# Substitutions in a nanobody against the probable cyclase otaY

The target is the probable cyclase otaY from Aspergillus carbonarius.

Target sequence: MTTPTPTTLKHHATTILTTLVNDRQTAAIEHLLHPTITLKHNDLPAMSKSELIAFWPEVLAQSPHFRVQIRDVIAEGNKVWVYSRVEGRLGEGVMDDFHMMVFDEEGLVVRSTGVQRVVEGEM

Starting nanobody, numbered sequentially: QLQLVESGGGLVQAGGSLRLSCTASGSASAMGWFRQGPGKEREFVAVISFRDGSTYYVDSVKGRFTISRDNAKNTLYLQMNSLKSEDTAVYYCAALSIRNDIKIYWGKGTRVTVSS

The two are predicted to dock like this:
């Protein structure tokens, strides 16, 4: 068993975001998520993998213009930080989005923490 | 806060049927049922969109369980037919709210025991 490289982990992190948001294919990234993953967004309680799979499609349906544009990605050890620009989440304007993802030795995400804020003057 | 109250659990023989209900104190974008069996993780069972009524089920319950809703009463149902011992679990109602941000609310659960 080999530990994934930083380049591989960066690819997994950005693929998760673009597949969930831009491609709207929630099931397609299920295999990249550890069964016990916790997904935290701002100050909300953490979501489980099963909650994400069950409910994310409705979030997408309510957000027809939701898009993410990856701006920068940095990896250190088993952690990846992704900076992105987000549009149209639940009718919101333009936001800055920061996600930190922690990976296990097999390259599965075990924890994801995201924060977003509205970008002034771009609404 | 959105509150969810489940009812309808109980003891039933294998092959039997039960109908679970969940009343929500307010509106939701989608609702679903999850269950936690003895010594197991909570798992997804079924979800229904309140936007268009589309449904999705875990494979193990397809053809046996039916999720439905009554919008006028903010009530979610799970009709469970052809019950098996492996369906024994605490069943939880969950609701997706997207009014202020993406949030999931949970009921306290209702116990279903299927005897062989």
């Amino acid at each position: 068993m080999t530990t994934p490289t930083p380049t591989t982990l960066k690819h997994h992190a950005t693929t998760i975001l673009t597949t969930l948001v831009n491609d709207r294919q929630t099931a397609a990234i299920e295999h990249l998520l550890h069964p016990t993953i916790t997904l935290k967004h701002n100050d909300l309680p953490a979501m489980s993998k099963s909650e994400l799979i069950a409910f994310w499609p409705e979030v997408l349906a309510q957000s027809p213009h939701f898009r993410v544009q990856i701006r920068d990605v940095i990896a250190e050890g088993n952690k990846v930080w992704v900076y992105s620009r987000v549009e149209g989440r639940l009718g919101e304007g333009v936001m800055d989005d920061f996600h930190m993802m922690v990976f296990d030795e097999e390259g599965l995400v075990v924890r994801s923490t995201g924060v977003q804020r509205v970008v002034e003057g771009e609404m | 806060q959105l509150q969810l109250v489940e009812s309808g659990g109980g003891l039933v023989q294998a092959g039997g049927s039960l109908r679970l209900s969940c009343t929500a104190s307010g509106s939701a974008s989608a609702m679903g049922w999850f269950r936690q069996g003895p010594g197991k993780e909570r798992e997804f069972v079924a979800v229904i969109s309140f936007r268009d009524g589309s449904t999705y089920y875990v494979d193990s319950v397809k053809g046996r369980f039916t999720i439905s809703r009554d919008n006028a009463k903010n009530t979610l149902y799970l009709q469970m037919n052809s019950l098996k011992s492996e369906d024994t679990a605490v069943y939880y109602c969950a609701a997706l709210s997207i009014r202020n941000d993406i949030k999931i609310y949970w009921g306290k659960g209702t116990r279903v025991t299927v005897s062989s």

All structures and binding outcomes here are computed predictions, not measurements.

1. S29Y puts a large aromatic ring in place of a binder serine that only grazes target E58 and Q62. The mutant ranks level with the starting design, which remains the incumbent. The tyrosine rests against Q62, but binder I98 loses target L90, so gain and loss may cancel.

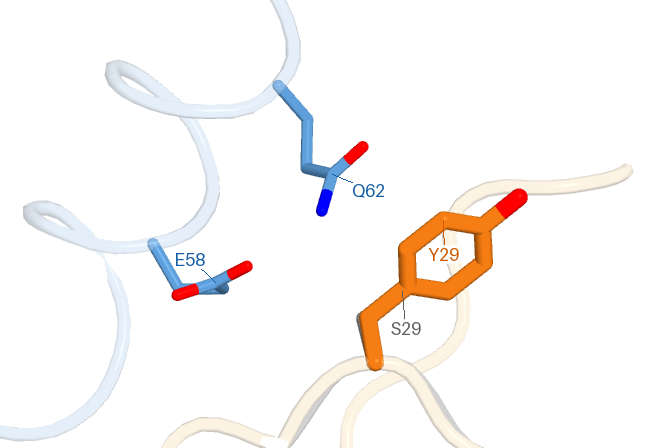
S29Y beside target E58 and Q62, with the old side chain gray, the new one orange and target residues blue. Dashes in these pictures mark polar contacts in a single prediction; the text follows the consensus of the predictions, so the two can differ.

2. I98L moves the branch point of a binder side chain that lies against target Q62 and L90. The mutant is a far poorer predicted binder and is dropped. It cannot be placed reliably on the target, so there are no trustworthy contacts to explain the result.

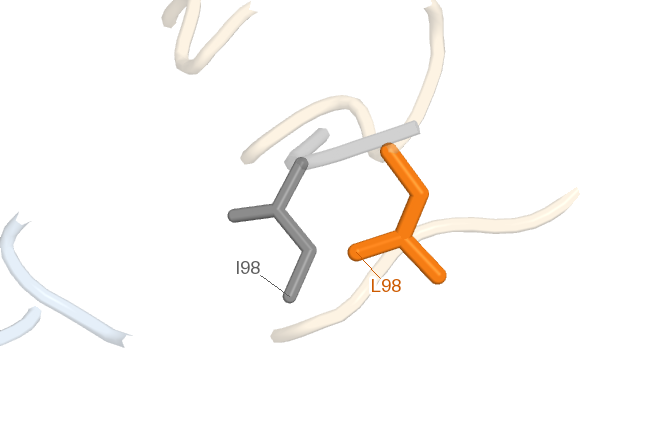
Close-up of the binder substitution I98L.

3. F50S removes a binder ring that has no consistent contact with the target. Predicted binding is essentially unchanged, and F50 stays. The serine makes no lasting contact either. Elsewhere, binder S29 gains hydrogen bonds to target Q62 while salt bridges to target E58 and R89 disappear, perhaps an even trade.

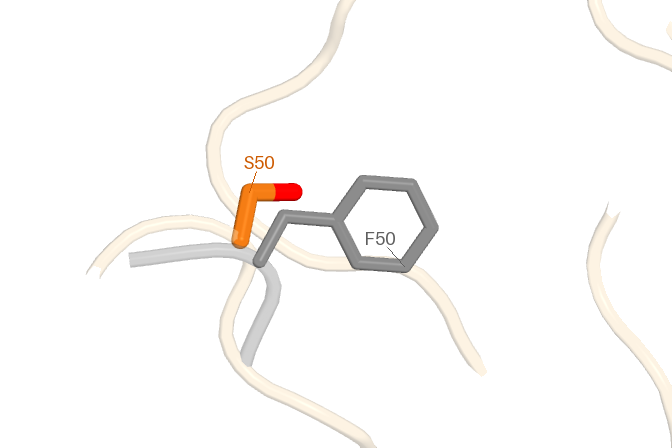
Close-up of the binder substitution F50S.

4. A30V adds two methyl groups to a binder alanine nestled against target F55 and E58. The substitution is predicted to diminish binding and is discarded. Valine keeps both partners, but binder A94 loses F55 and binder L96 loses E58. Despite new contacts elsewhere, the added bulk probably disturbs a closely fitted cluster.

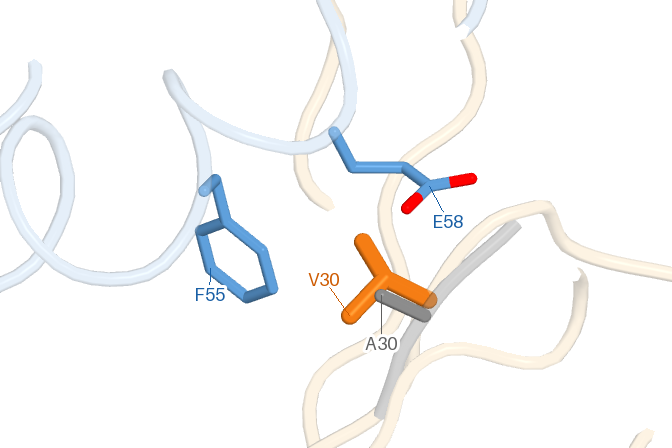
A30V with target F55 and E58.

5. D101F replaces a binder aspartate that touches target L44 and forms a salt bridge with target R89. The mutant scores on a par with the incumbent and is not adopted. Phenylalanine keeps the L44 contact but cannot pair with a charge. New hydrogen bonds from binder Y56 to the target backbone at I53 and A54 may compensate.

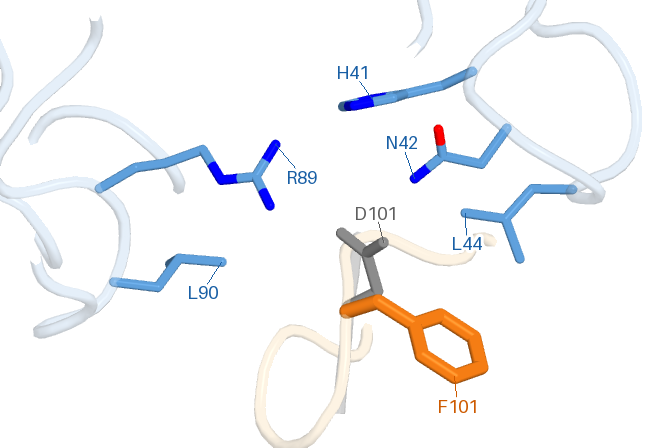
D101F with target H41, N42, L44, R89 and L90.

6. F50L exchanges the binder's phenylalanine, which has no steady target partner, for a smaller hydrophobic residue. The mutant ranks slightly higher and becomes the incumbent. Leucine also stays out of steady contact, so any benefit is presumably indirect. Binder S29 now hydrogen-bonds to target Q62, binder I98 reaches target V59, and the backbone of binder N100 bonds to target R89. In return, binder D101 loses its salt bridge and binder W106 its hydrogen bond to target E51.

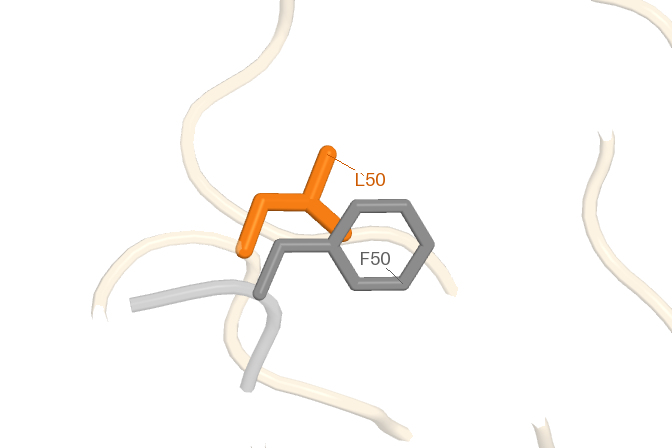
Close-up of the binder substitution F50L.

7. S29Y is made again, now alongside L50, where the binder serine hydrogen-bonds to target Q62. The ranking hardly moves, and serine is retained. Tyrosine trades that bond for packing against Q62. Salt bridges form to target E51 and R89 while other contacts with R89 lapse, suggesting a rearrangement without net gain.

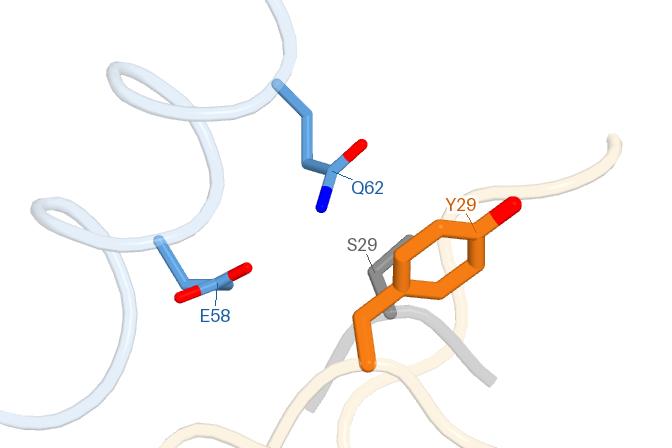
S29Y with target E58 and Q62.

8. I98E introduces a charge where the binder isoleucine lies against target V59 and Q62 and bonds through its backbone to target R89. The mutant roughly ties with the incumbent, which stays. Glutamate merely brushes Q62, but binder S29 settles against target E58 and Q62, and binder R42 pairs with target E51. The isoleucine's contacts appear to be replaceable.

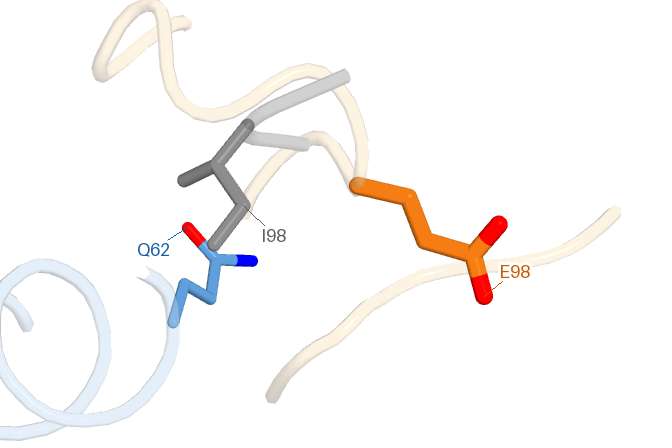
I98E with target Q62.

9. D101L removes the charge from a binder residue that now hydrogen-bonds to target N42 and touches target L44. This mutant scores below the incumbent and is set aside. Leucine contacts both residues, but its side chain cannot form hydrogen bonds, and binder N100 and I102 lose hold of target R89. The added hydrophobic surface probably fails to repay the lost polar interactions.

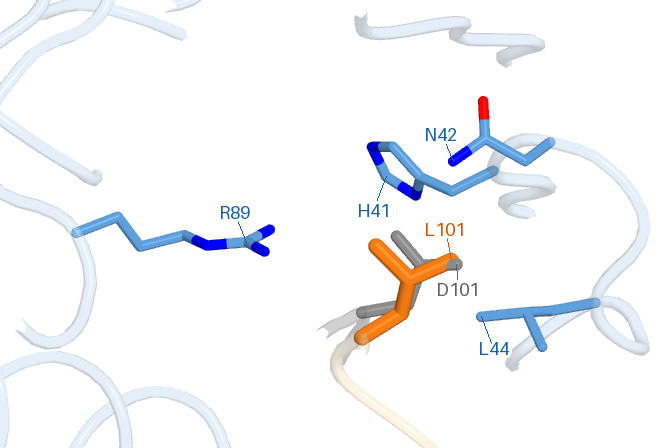
D101L with target H41, N42, L44 and R89.

10. I98L is repeated in the L50 background, where the binder isoleucine contacts target V59, Q62 and R89. The mutant ranks far lower and is rejected. Once more, no dependable binding geometry emerges. Since glutamate is tolerated here, loss of the isoleucine's packing alone cannot account for the result.

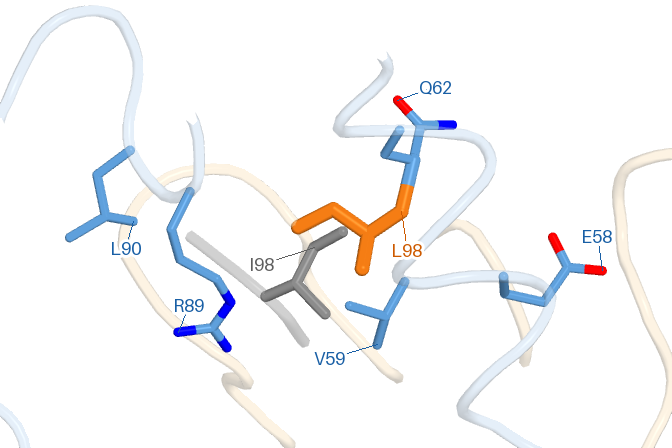
I98L with target E58, V59, Q62, R89 and L90.

11. D101I puts a β-branched hydrocarbon in place of the binder aspartate that bonds to target N42 and touches target L44. It is probably a poorer predicted binder, and aspartate stays. Isoleucine keeps only L44. As with leucine, losing the N42 bond may matter; the neutral D101F substitution comes from a background without that bond.

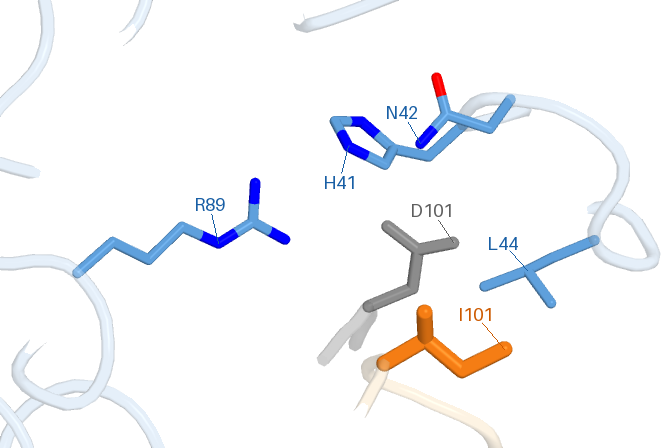
D101I with target H41, N42, L44 and R89.

12. S29H swaps the binder serine that bonds to target Q62 for a residue with an imidazole ring. The substitution is predicted to diminish binding sharply and is not kept. The modelled pose is too uncertain to interpret. Size alone is an unlikely cause, because the larger tyrosine is tolerated.

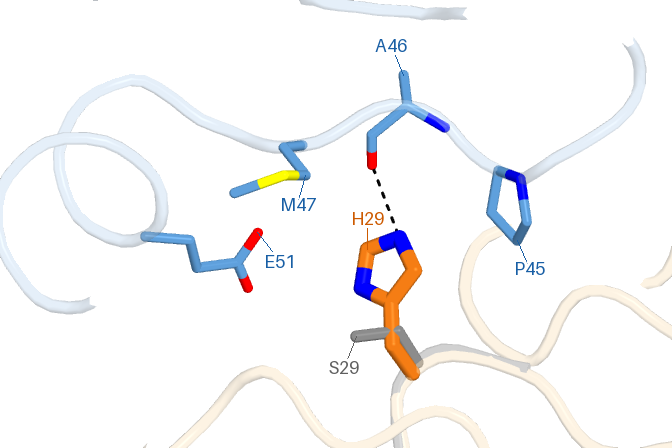
S29H with target P45, A46, M47 and E51.

13. I98S places a small polar residue at the binder position that contacts target V59, Q62 and R89. The mutant scores slightly below the incumbent, so isoleucine remains. Serine only skims Q62, and binder D101 and I102 lose target L44 and W56, respectively. Reduced packing may contribute, though the contacts do not clearly explain why glutamate fares a little better.

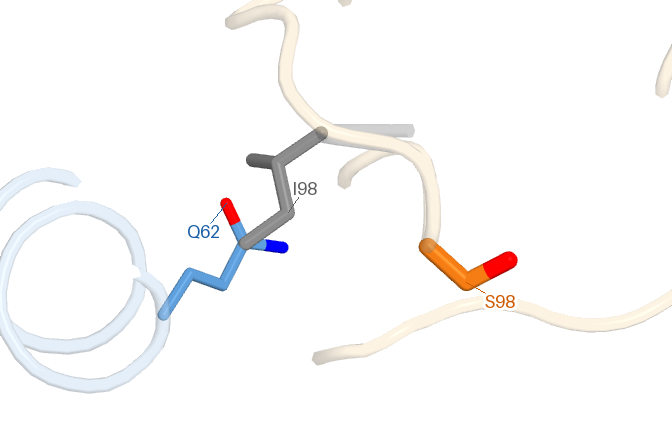
I98S with target Q62.

14. R99S removes a long, positively charged binder side chain that scarcely reaches target L90. Predicted binding holds steady, and the incumbent stands. Serine makes the same glancing contact, which suggests that the arginine contributes little to recognition.

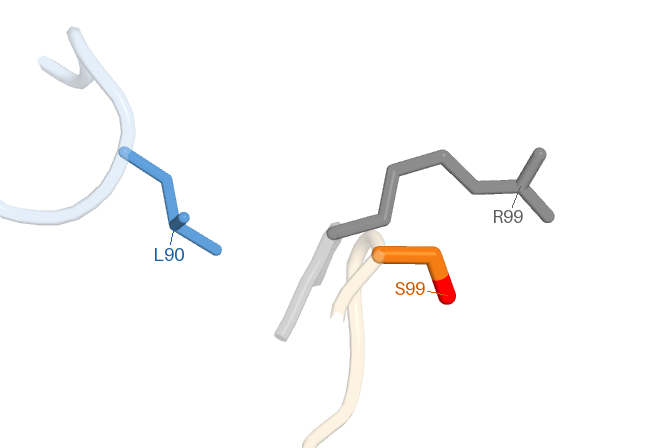
R99S with target L90.

15. S49H enlarges a binder serine that hydrogen-bonds to target E58. The mutant is a better predicted binder and takes over as the incumbent. Histidine preserves a hydrogen bond to E58 and also lies against target P57 and E58. Binder D101 regains its salt bridge to target R89, while binder R51 loses its own to E58. The ring probably helps by covering more of the target helix while remaining a polar partner.

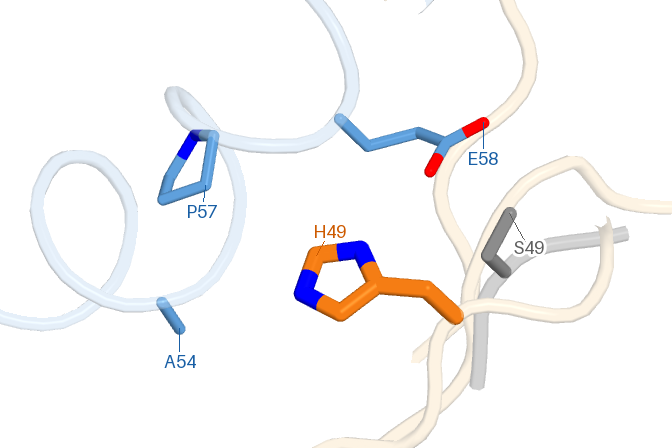
S49H with target A54, P57 and E58.

16. H49Y replaces that binder histidine, which rests on target P57 and E58 and bonds to E58, with a longer aromatic residue. The substitution is predicted to boost binding further and is kept. Tyrosine preserves the packing but hydrogen-bonds to the backbone of target A54 instead. With no other contacts changing, the likely advantage is a hydroxyl that reaches the main chain while the ring stays against the helix.

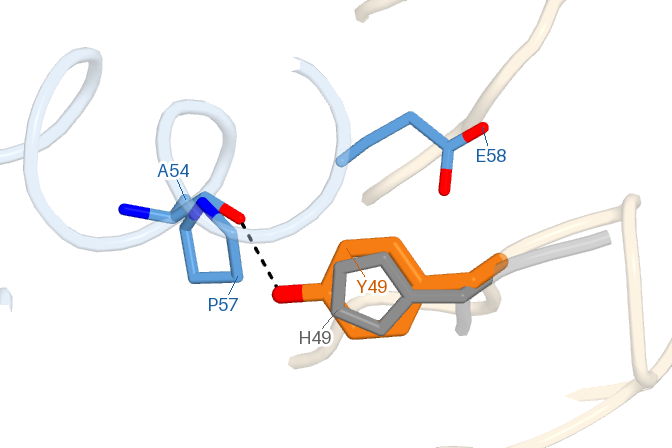
H49Y with target A54, P57 and E58.

The best design carries F50L and S49Y, the latter reached by way of histidine. It is a far better predicted binder than the starting nanobody, and its interface is modelled with confidence.

Final sequence: QLQLVESGGGLVQAGGSLRLSCTASGSASAMGWFRQGPGKEREFVAVIYLRDGSTYYVDSVKGRFTISRDNAKNTLYLQMNSLKSEDTAVYYCAALSIRNDIKIYWGKGTRVTVSS

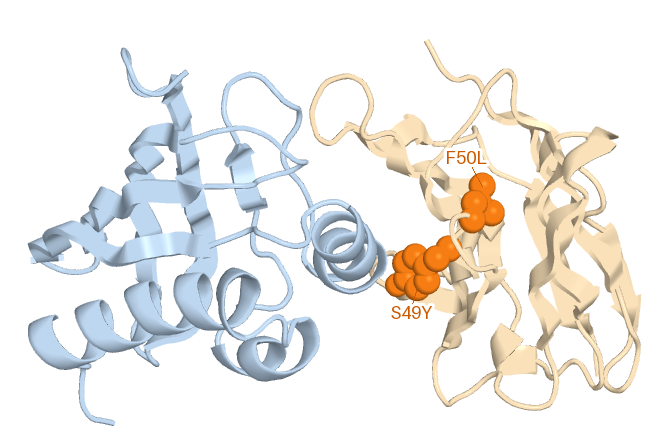
The final complex, with the target pale blue, the binder pale orange and the changed side chains Y49 and L50 as orange spheres.

The predictions favor a binder that covers the target helix from S50 to Q62 with largely hydrophobic side chains. Target F55 is the center, surrounded by binder A30, F34, V47, A94, L96 and I104. Binder W106 hydrogen-bonds to target E51, and binder I102 meets target V59. Of these binder positions only 30 is varied, and there alanine is preferred to valine.

The clearest predicted gain comes at binder position 49, from an aromatic, hydrogen-bonding side chain against target P57 and E58, with tyrosine ahead of histidine and histidine ahead of serine. Leucine at binder position 50 adds a slight, apparently indirect benefit. Facing the target loops, aspartate at binder position 101 offers a polar partner for target N42 or R89, and no tested replacement outranks binder I98.

The predictions argue most strongly against leucine at binder position 98 and histidine at 29. They also disfavor valine at 30, leucine and probably isoleucine at 101, and, mildly, serine at 98. Chemical similarity is an unreliable guide: at position 98, an isomer of the original residue is predicted to cost far more than a charged replacement.